User: How can a small protein grip a site that mixes exposed backbone, hydrophobic side chains and charges of both signs? The target is a PGDYG domain-containing protein from Gammaproteobacteria.

Target sequence: MKAIKHTVCVRVEFAESNGVLNTREGAVSYRQGDAMMTGPSGERWPISRQRFEATYEPATSALGQGWYCKRPLVVDARQAISEERVYLRRGEGVLQARPGDWVVTAPDGGQWVVEQDIFAQTYALLDQADG

Starting minibinder: RSASRAAYAAVRRVLREKTGKPFEVEVVVRYRRGEPAVLEAYLDGKLTATRENRDVLTADEEEPDDRIARFLRRVAAELRAQ

Here is the predicted structure of the unmutated complex.
């Protein structure tokens, strides 16, 4: 079935120089021009300028200057019936899904697992209304 | 080249340098109801490191590949410190 991930909007500033950002998971280096994200809880992280431009767009309204929203992503989604191993297609690693978790497949063939409660909070199943 | 593949290679290299032999390295991401997911690193089948993924917003923005890569870079650093 099809699902759409609820978009998240964040405050973005662009790095004026190379540097290092200390995050909860450790130090992350960034280059001049990278997008410096600030989340709703004040959390900070960098992403490359190329990834930013591919995945984010300017907020269109009341949020104001400097706000960007992640482009909507439509995925194929299915709920796992039993325990299932999902192998990463763009990397190495195993995602262990439990019964009730969702296996999602992006248009580019990327695949991952979303825990059942997180999926309910962050994705909407697309309507099956006559269309 | 994916970030996780590079990080796996780094861990394998540290282990070869320290022990003189190759290791099988596997990361499993285990999902839990009502709890943060857990990343587990197995070296030759032995559970060697774990980390809870407590980044609610970051988990929403971060691909599993990047998450696994960051976890493995920490494992490599810890192995070097031993």
């Amino acid at each position: 079935m099809k699902a759409i991930k609820h978009t998240v909007c964040v405050r973005v500033e662009f790095a004026e120089s190379n540097g290092v950002l200390n995050t909860r998971e450790g130090a992350v280096s960034y280059r001049q021009g990278d997008a410096m994200m600030t989340g709703p809880s004040g959390e900070r992280w960098p992403i490359s300028r190329q990834r930013f431009e591919a995945t984010y767009e300017p907020a269109t309204s009341a949020l104001g200057q400097g706000w960007y929203c992640k482009r909507p992503l439509v995925v194929d989604a299915r709920q796992a019936i039993s325990e299932e191993r999902v192998y990463l297609r763009r990397g190495e690693g195993v995602l262990q899904a439990r019964p009730g978790d969702w296996v999602v497949t992006a248009p580019d063939g990327g695949q991952w697992v979303v825990e059942q409660d997180i999926f309910a909070q962050t994705y909407a199943l697309l309507d099956q209304a006559d269309g | 080249r994916s970030a996780s593949r590079a990080a796996y290679a780094a861990v394998r290299r540290v282990l070869r340098e320290k022990t003189g032999k190759p290791f099988e390295v596997e990361v499993v991401v285990r999902y839990r109801r009502g709890e943060p997911a857990v990343l587990e690193a197995y070296l030759d089948g032995k559970l060697t490191a774990t980390r809870e993924n407590r980044d609610v917003l970051t988990a929403d923005e971060e691909e599993p590949d990047d998450r696994i890569a960051r976890f493995l870079r920490r494992v490599a650093a810890e192995l070097r410190a031993q």

Model: It has to replace the water around those groups with suitable partners. The starting binder pairs a strand with target Val94 and Gln96, while its helices reach target Glu92, Trp112 and Glu25. All structures and outcomes here are computed predictions about the interface, not measurements. Each design is compared with the template, the best design so far, and every substitution is in the binder.

User: Ser2 grazes target Arg90 and Gly91. What does Ser2 to Arg do?

Model: Predicted affinity falls, and no reliable binding pose emerges. Repulsion from target Arg90 may be responsible.

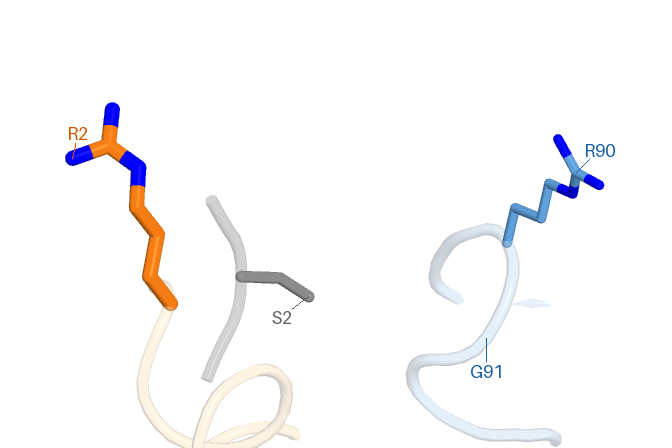
Ser2 to Arg, with the old side chain gray, the new one orange, and target Arg90 and Gly91 blue. Here and below, any dashes link polar atoms that lie close in one sampled model; only those that persist from model to model count as bonds in the text.

User: And Arg73 to Tyr, in helix 3, where the arginine has no lasting target contact?

Model: Predicted affinity rises sharply, making this the template. The tyrosine has no lasting contact either, so its own contacts don't explain the gain. Elsewhere, binder Asp60 and Glu63 gain hydrogen bonds and Arg67 forms a salt bridge with target Glu25, while binder Pro64 loses some packing.

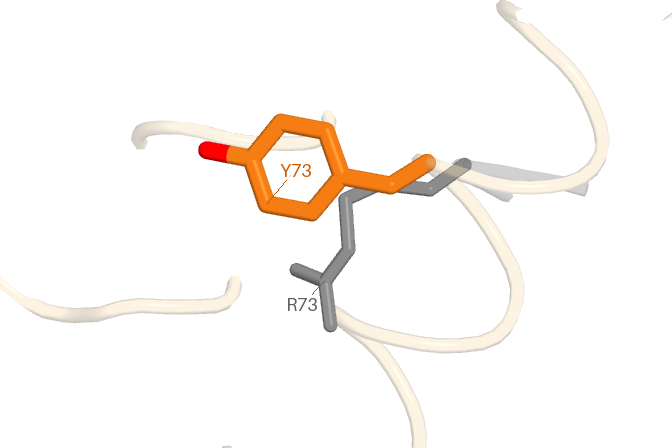
Arg73 to Tyr, with no target residue close enough to draw.

User: What about Ser4 to Tyr, Asn53 to Phe and Glu63 to Arg together?

Model: Ser4 hydrogen-bonds to the backbone of target Glu92, Asn53 skims target Glu25, and Glu63 bonds to the target backbone at Arg89, Arg90 and Gln111. Predicted affinity is far lower, with no dependable pose. Charge reversal beside arginines is a plausible cause, but it isn't isolated.

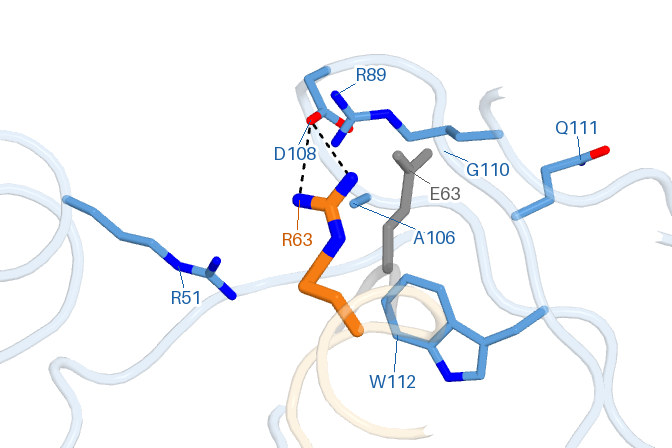
Glu63 to Arg, with target residues including Arg89, Gln111 and Trp112.

User: Arg5, in helix 1, rests against target Gly91 and hydrogen-bonds to its backbone. How does Arg5 to Gln fare?

Model: Predicted affinity is about the same, and the template stays. Glutamine keeps the packing without the hydrogen bond, suggesting that bond contributes little.

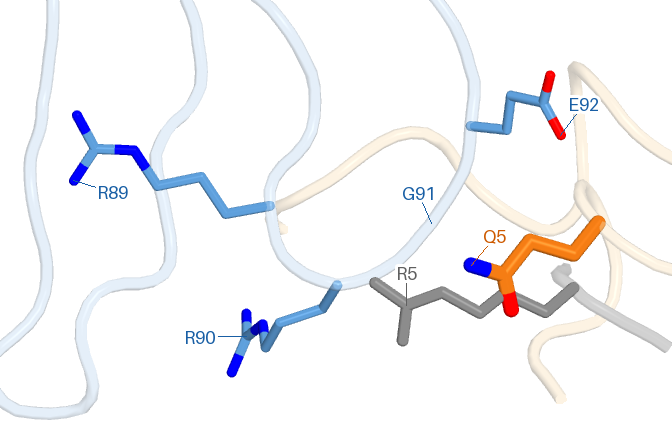
Arg5 to Gln beside target Arg89 through Glu92.

User: Suppose a design combines Ser4 to Asp, Arg5 to Ser and Val27 to Phe?

Model: The original residues hydrogen-bond to the target backbone at Glu92, Gly91 and Val94, respectively. Predicted affinity falls steeply, and the binder's placement becomes uncertain. Aspartate might repel target Glu92, or phenylalanine might disturb the paired strand.

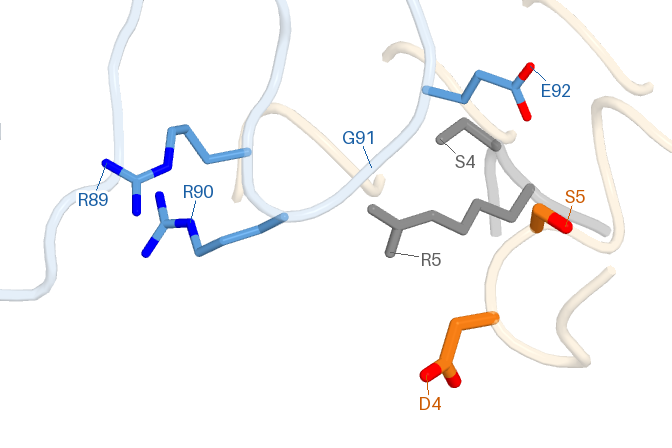
Arg5 to Ser and Ser4 to Asp, laid onto the earlier pose beside target Arg89 through Glu92.

User: And Arg5 to Thr, Arg51 to Ala and Arg54 to Trp?

Model: Arg5 meets target Gly91, binder Arg51 bonds to the backbone of target Arg24 and Glu25, and Arg54 brushes that glutamate. Predicted affinity is much lower, without a trustworthy pose. Removing two positive charges near target Glu25 could matter, though the effects can't be separated.

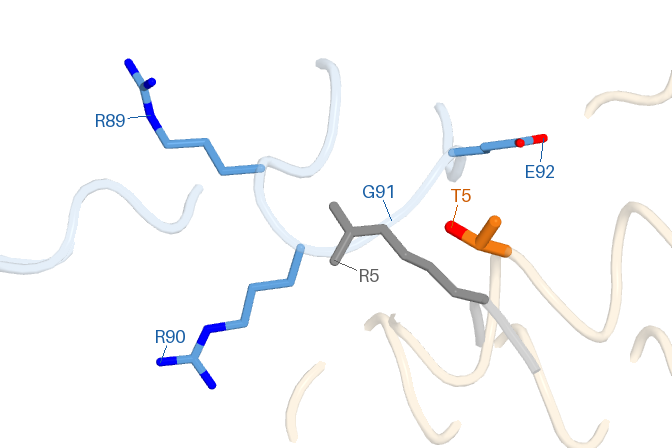
Arg5 to Thr near target Arg89 through Glu92.

User: Val29 pairs its backbone with target Val94 and Gln96 and lies against Leu95. What follows from Val29 to Ile?

Model: Predicted affinity falls. Isoleucine keeps those contacts, so they offer no clear explanation. Its extra bulk may shift the neighbouring helix, where binder Glu63 leaves target Trp112.

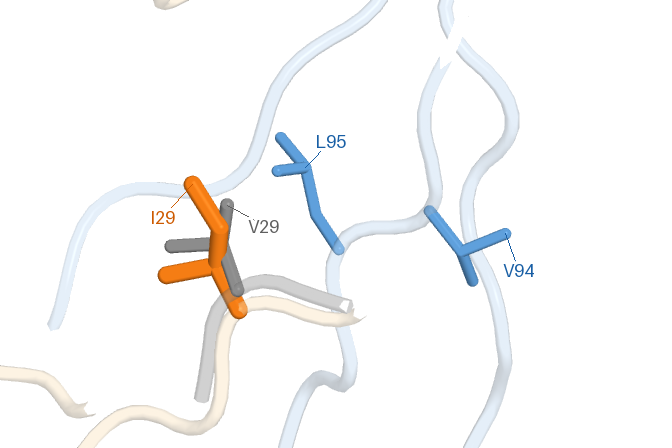
Val29 to Ile with target Val94 and Leu95.

User: Glu61, in helix 3, only just reaches target Lys5 and Arg51. What about Glu61 to Arg?

Model: Predicted affinity is far lower, and no convincing pose is found. A positive charge probably suits these basic neighbours poorly.

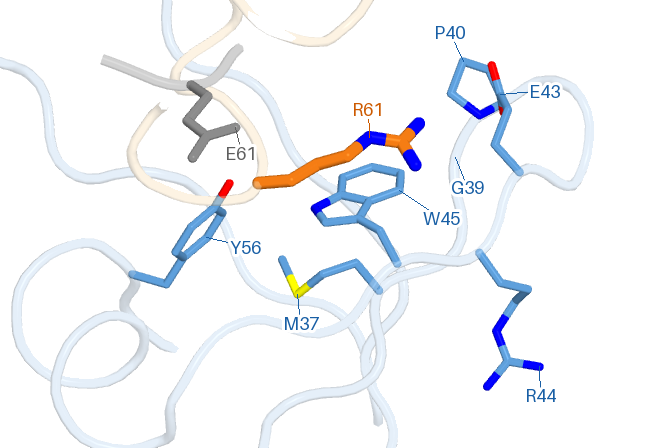
Glu61 to Arg, laid onto the earlier pose, with target residues including Glu43, Arg44 and Tyr56.

User: Glu26, on strand 1, forms a salt bridge with target Arg85 and touches Val94. What does Glu26 to His do?

Model: Predicted affinity falls sharply, leaving the pose unresolved. Histidine is mostly neutral, so it probably can't replace the charge pair beside the joined strands.

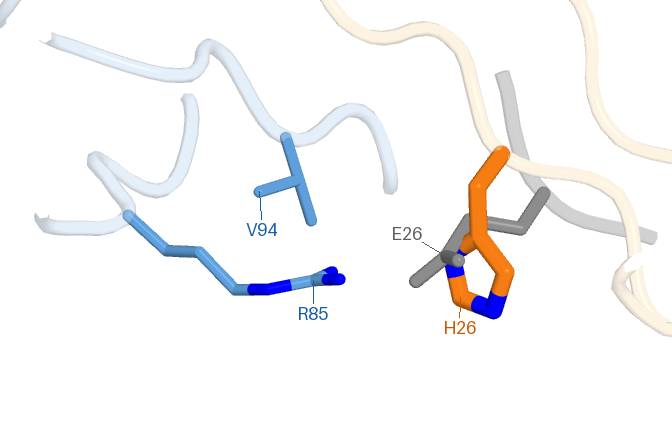
Glu26 to His with target Arg85 and Val94.

User: And Gly34 to Lys, at a loop position that grazes target Glu115?

Model: Predicted affinity holds roughly steady, so glycine stays. The lysine only brushes target Asp117, apparently too loosely to help.

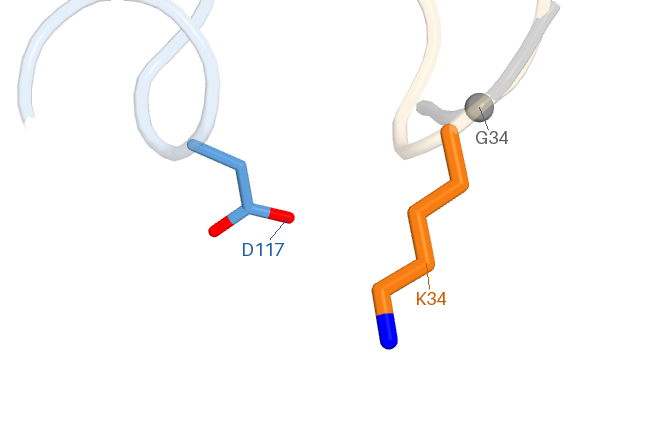
Gly34 to Lys near target Asp117.

User: How about Arg5 to Gln, Tyr8 to Phe and Pro64 to Ile?

Model: The old residues lie against target Gly91, Glu92 and Leu95, respectively. Predicted affinity rises, and all three substitutions enter the template. That packing persists, Ile64 also reaches target Trp112, and nearby contacts rearrange. Better hydrophobic coverage may help, but only Gln5 has appeared alone, with little effect, so the credit remains unassigned.

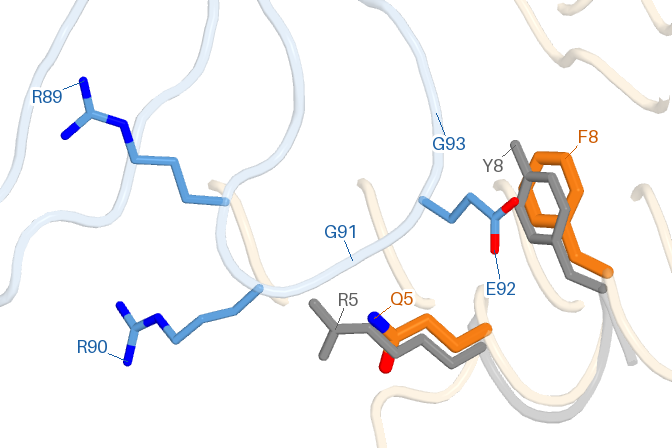
Arg5 to Gln and Tyr8 to Phe beside target Arg89 through Gly93.

User: What happens with Glu61 to Ala?

Model: In this template Glu61 forms a salt bridge with target Arg90, bonds to the backbone there and at Arg89, and touches target Leu88, Gly110 and Trp112. Predicted affinity barely changes, and the template stands. Alanine retains only the Trp112 contact, but a new hydrogen bond from binder Ser2 to target Arg90 may compensate.

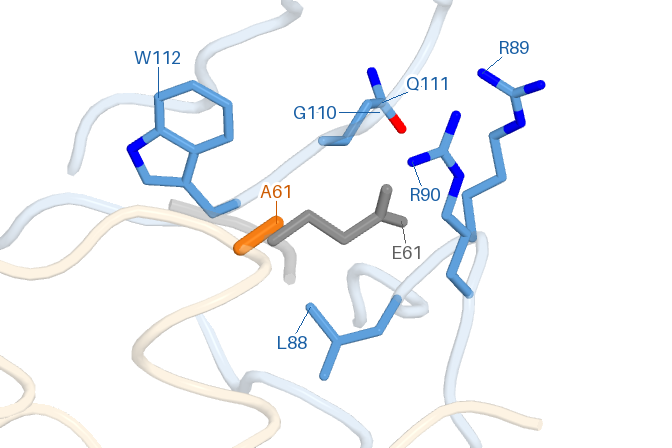
Glu61 to Ala, with target residues including Arg89, Arg90 and Trp112.

User: Binder Arg70, in helix 3, lies against target Glu25 and Val28, forming a salt bridge with the glutamate. What about Arg70 to Leu?

Model: Predicted affinity is higher, and Leu70 is carried forward. Leucine keeps both packing contacts, and binder Asp60 gains a salt bridge with target Lys5. Nonpolar packing seems sufficient here, perhaps because binder Arg67 already pairs with target Glu25.

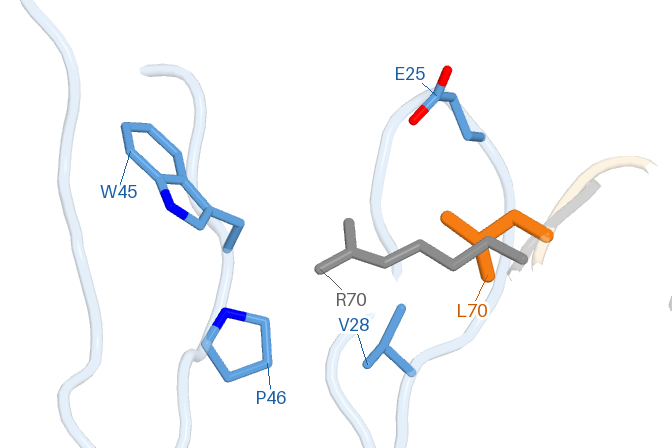
Arg70 to Leu with target Glu25, Val28, Trp45 and Pro46.

User: And Glu26 to Arg, Asn53 to Ile and Ile64 to Met?

Model: Glu26 pairs with target Arg85, Asn53 now hydrogen-bonds to target Glu25, and Ile64 covers target Leu95 and Trp112. Predicted affinity falls a long way. Arg26 faces a like charge, while Ile53 and Met64 make only glancing contact. Losing the Glu26 salt bridge fits the earlier histidine result, though all three may contribute.

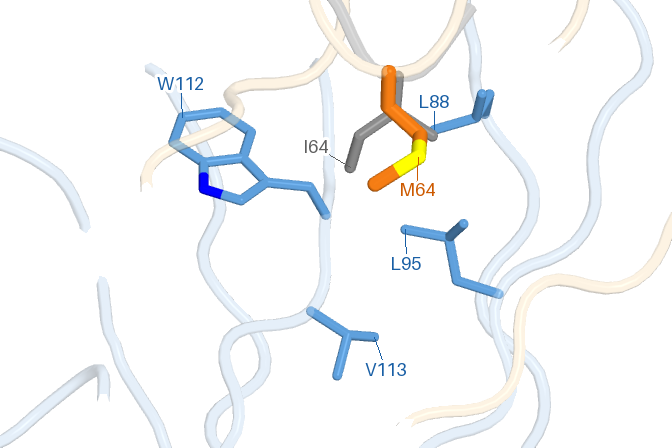
Ile64 to Met with target Leu88, Leu95, Trp112 and Val113.

User: What does Asn53 to His do alone, given that hydrogen bond from strand 3 to target Glu25?

Model: Predicted affinity is lower. Histidine keeps the bond and adds packing, but binder Arg67 and Glu61 lose their salt bridges. The ring may crowd Arg67 away from target Glu25.

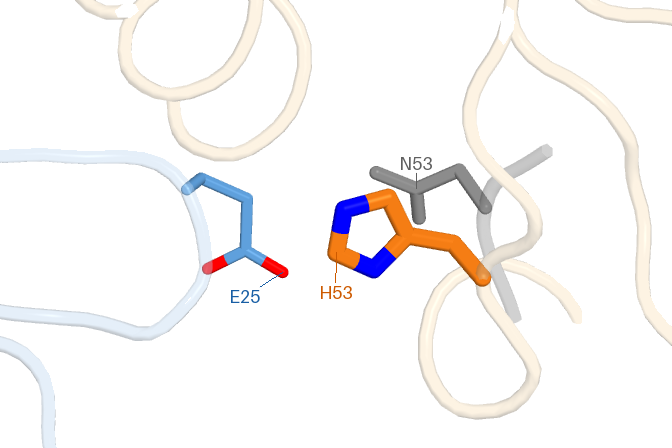
Asn53 to His beside target Glu25.

User: Leu57, in helix 2, sits against target Ile118. How does Leu57 to Phe compare?

Model: Predicted affinity falls. Phenylalanine finds no stable contact, and binder Asn53 and Asp60 each lose a polar interaction. The rigid ring probably fits poorly where leucine sits.

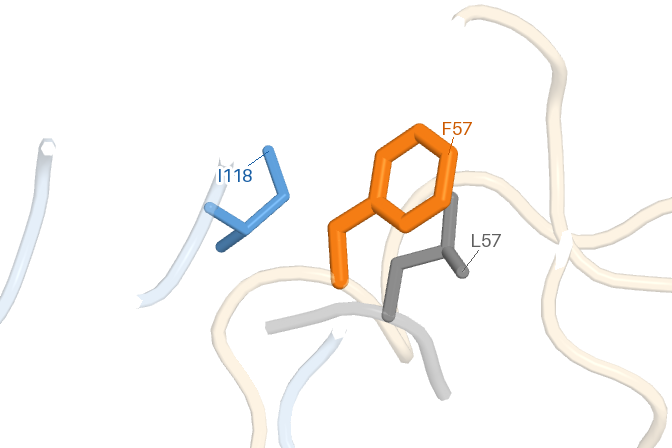
Leu57 to Phe near target Ile118.

User: What about Arg30 to Tyr, Asp60 to Glu and Asp66 to Ile?

Model: Arg30 skims target Gln96, Asp60 pairs with target Lys5 and Lys70 and touches Trp112, and Asp66 pairs with target Arg51. This design has lower predicted affinity. Tyr30 and Glu60 add packing, and Glu60 keeps both salt bridges, but Ile66 loses touch with the target. That loss, along with binder Glu63's lost bridge to target Lys70, may outweigh the gains.

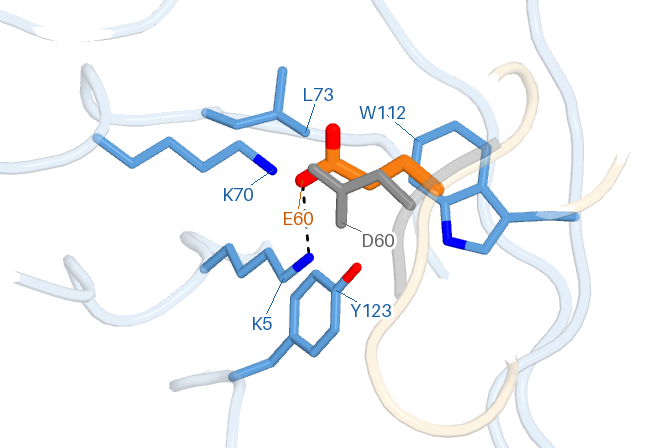
Asp60 to Glu with target Lys5, Lys70, Leu73, Trp112 and Tyr123.

User: Glu61 still engages target Arg89, Arg90, Gly110 and Trp112. What comes of Glu61 to Met?

Model: Predicted affinity is essentially unchanged, so glutamate stays. Methionine lies against target Gly110 and Trp112 without the polar bonds. As with alanine, the negative charge appears dispensable.

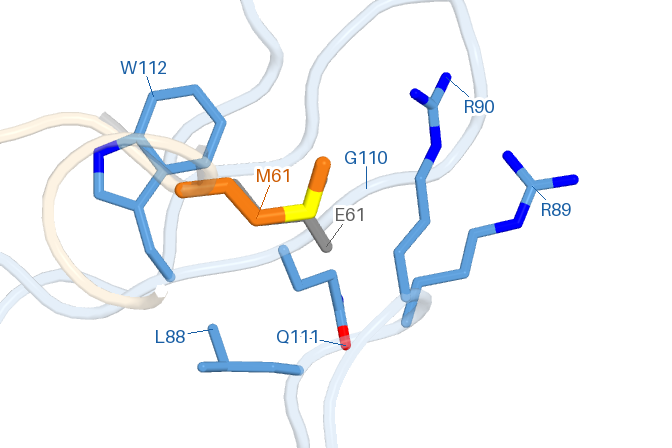
Glu61 to Met, with target residues including Arg90, Gly110 and Trp112.

User: Which design is best overall?

Model: The one carrying Arg5 to Gln, Tyr8 to Phe, Pro64 to Ile, Arg70 to Leu and Arg73 to Tyr. Its predicted affinity is far higher than the starting design's, and its interface is modelled with confidence.

Final sequence: RSASQAAFAAVRRVLREKTGKPFEVEVVVRYRRGEPAVLEAYLDGKLTATRENRDVLTADEEEIDDRIALFLYRVAAELRAQ

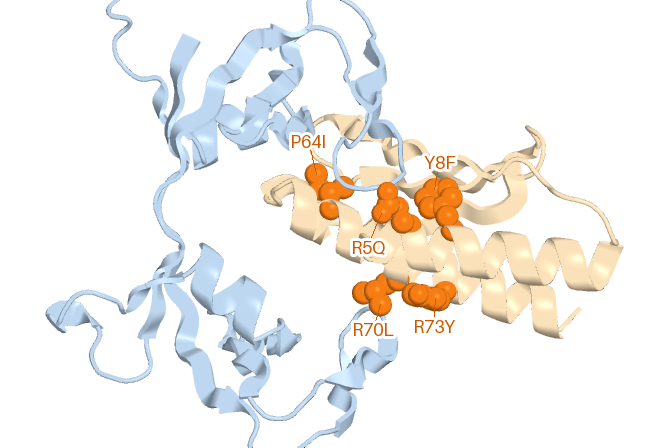
The final complex, with the target pale blue, the binder pale orange, and side chains that differ from the start as orange spheres.

User: So what does this target want from a binder?

Model: The predictions favor a strand whose Val27 and Val29 pair with the target backbone at Val94 and Gln96, with Glu26 alongside to meet target Arg85. They favor aliphatic side chains on the nonpolar patches: Leu57 on target Ile118, Leu70 on target Val28 and, less certainly, Ile64 on target Leu95 and Trp112. Binder Tyr73 is strongly favored, for reasons the contacts leave open.

Around that core, the best model places binder Asp60, Glu62, Glu63 and Asp66 against target Lys5, Arg51 and Lys70. Binder Asn53 and Arg67 hold target Glu25, while binder Ser4, Phe8 and Arg12 hold target Glu92.

The predictions disfavor arginine at binder positions 2 and 61, although 61 tolerates alanine or methionine. They also disfavor losing the acid at 26, and the bulkier replacements tried at 29, 53 and 57.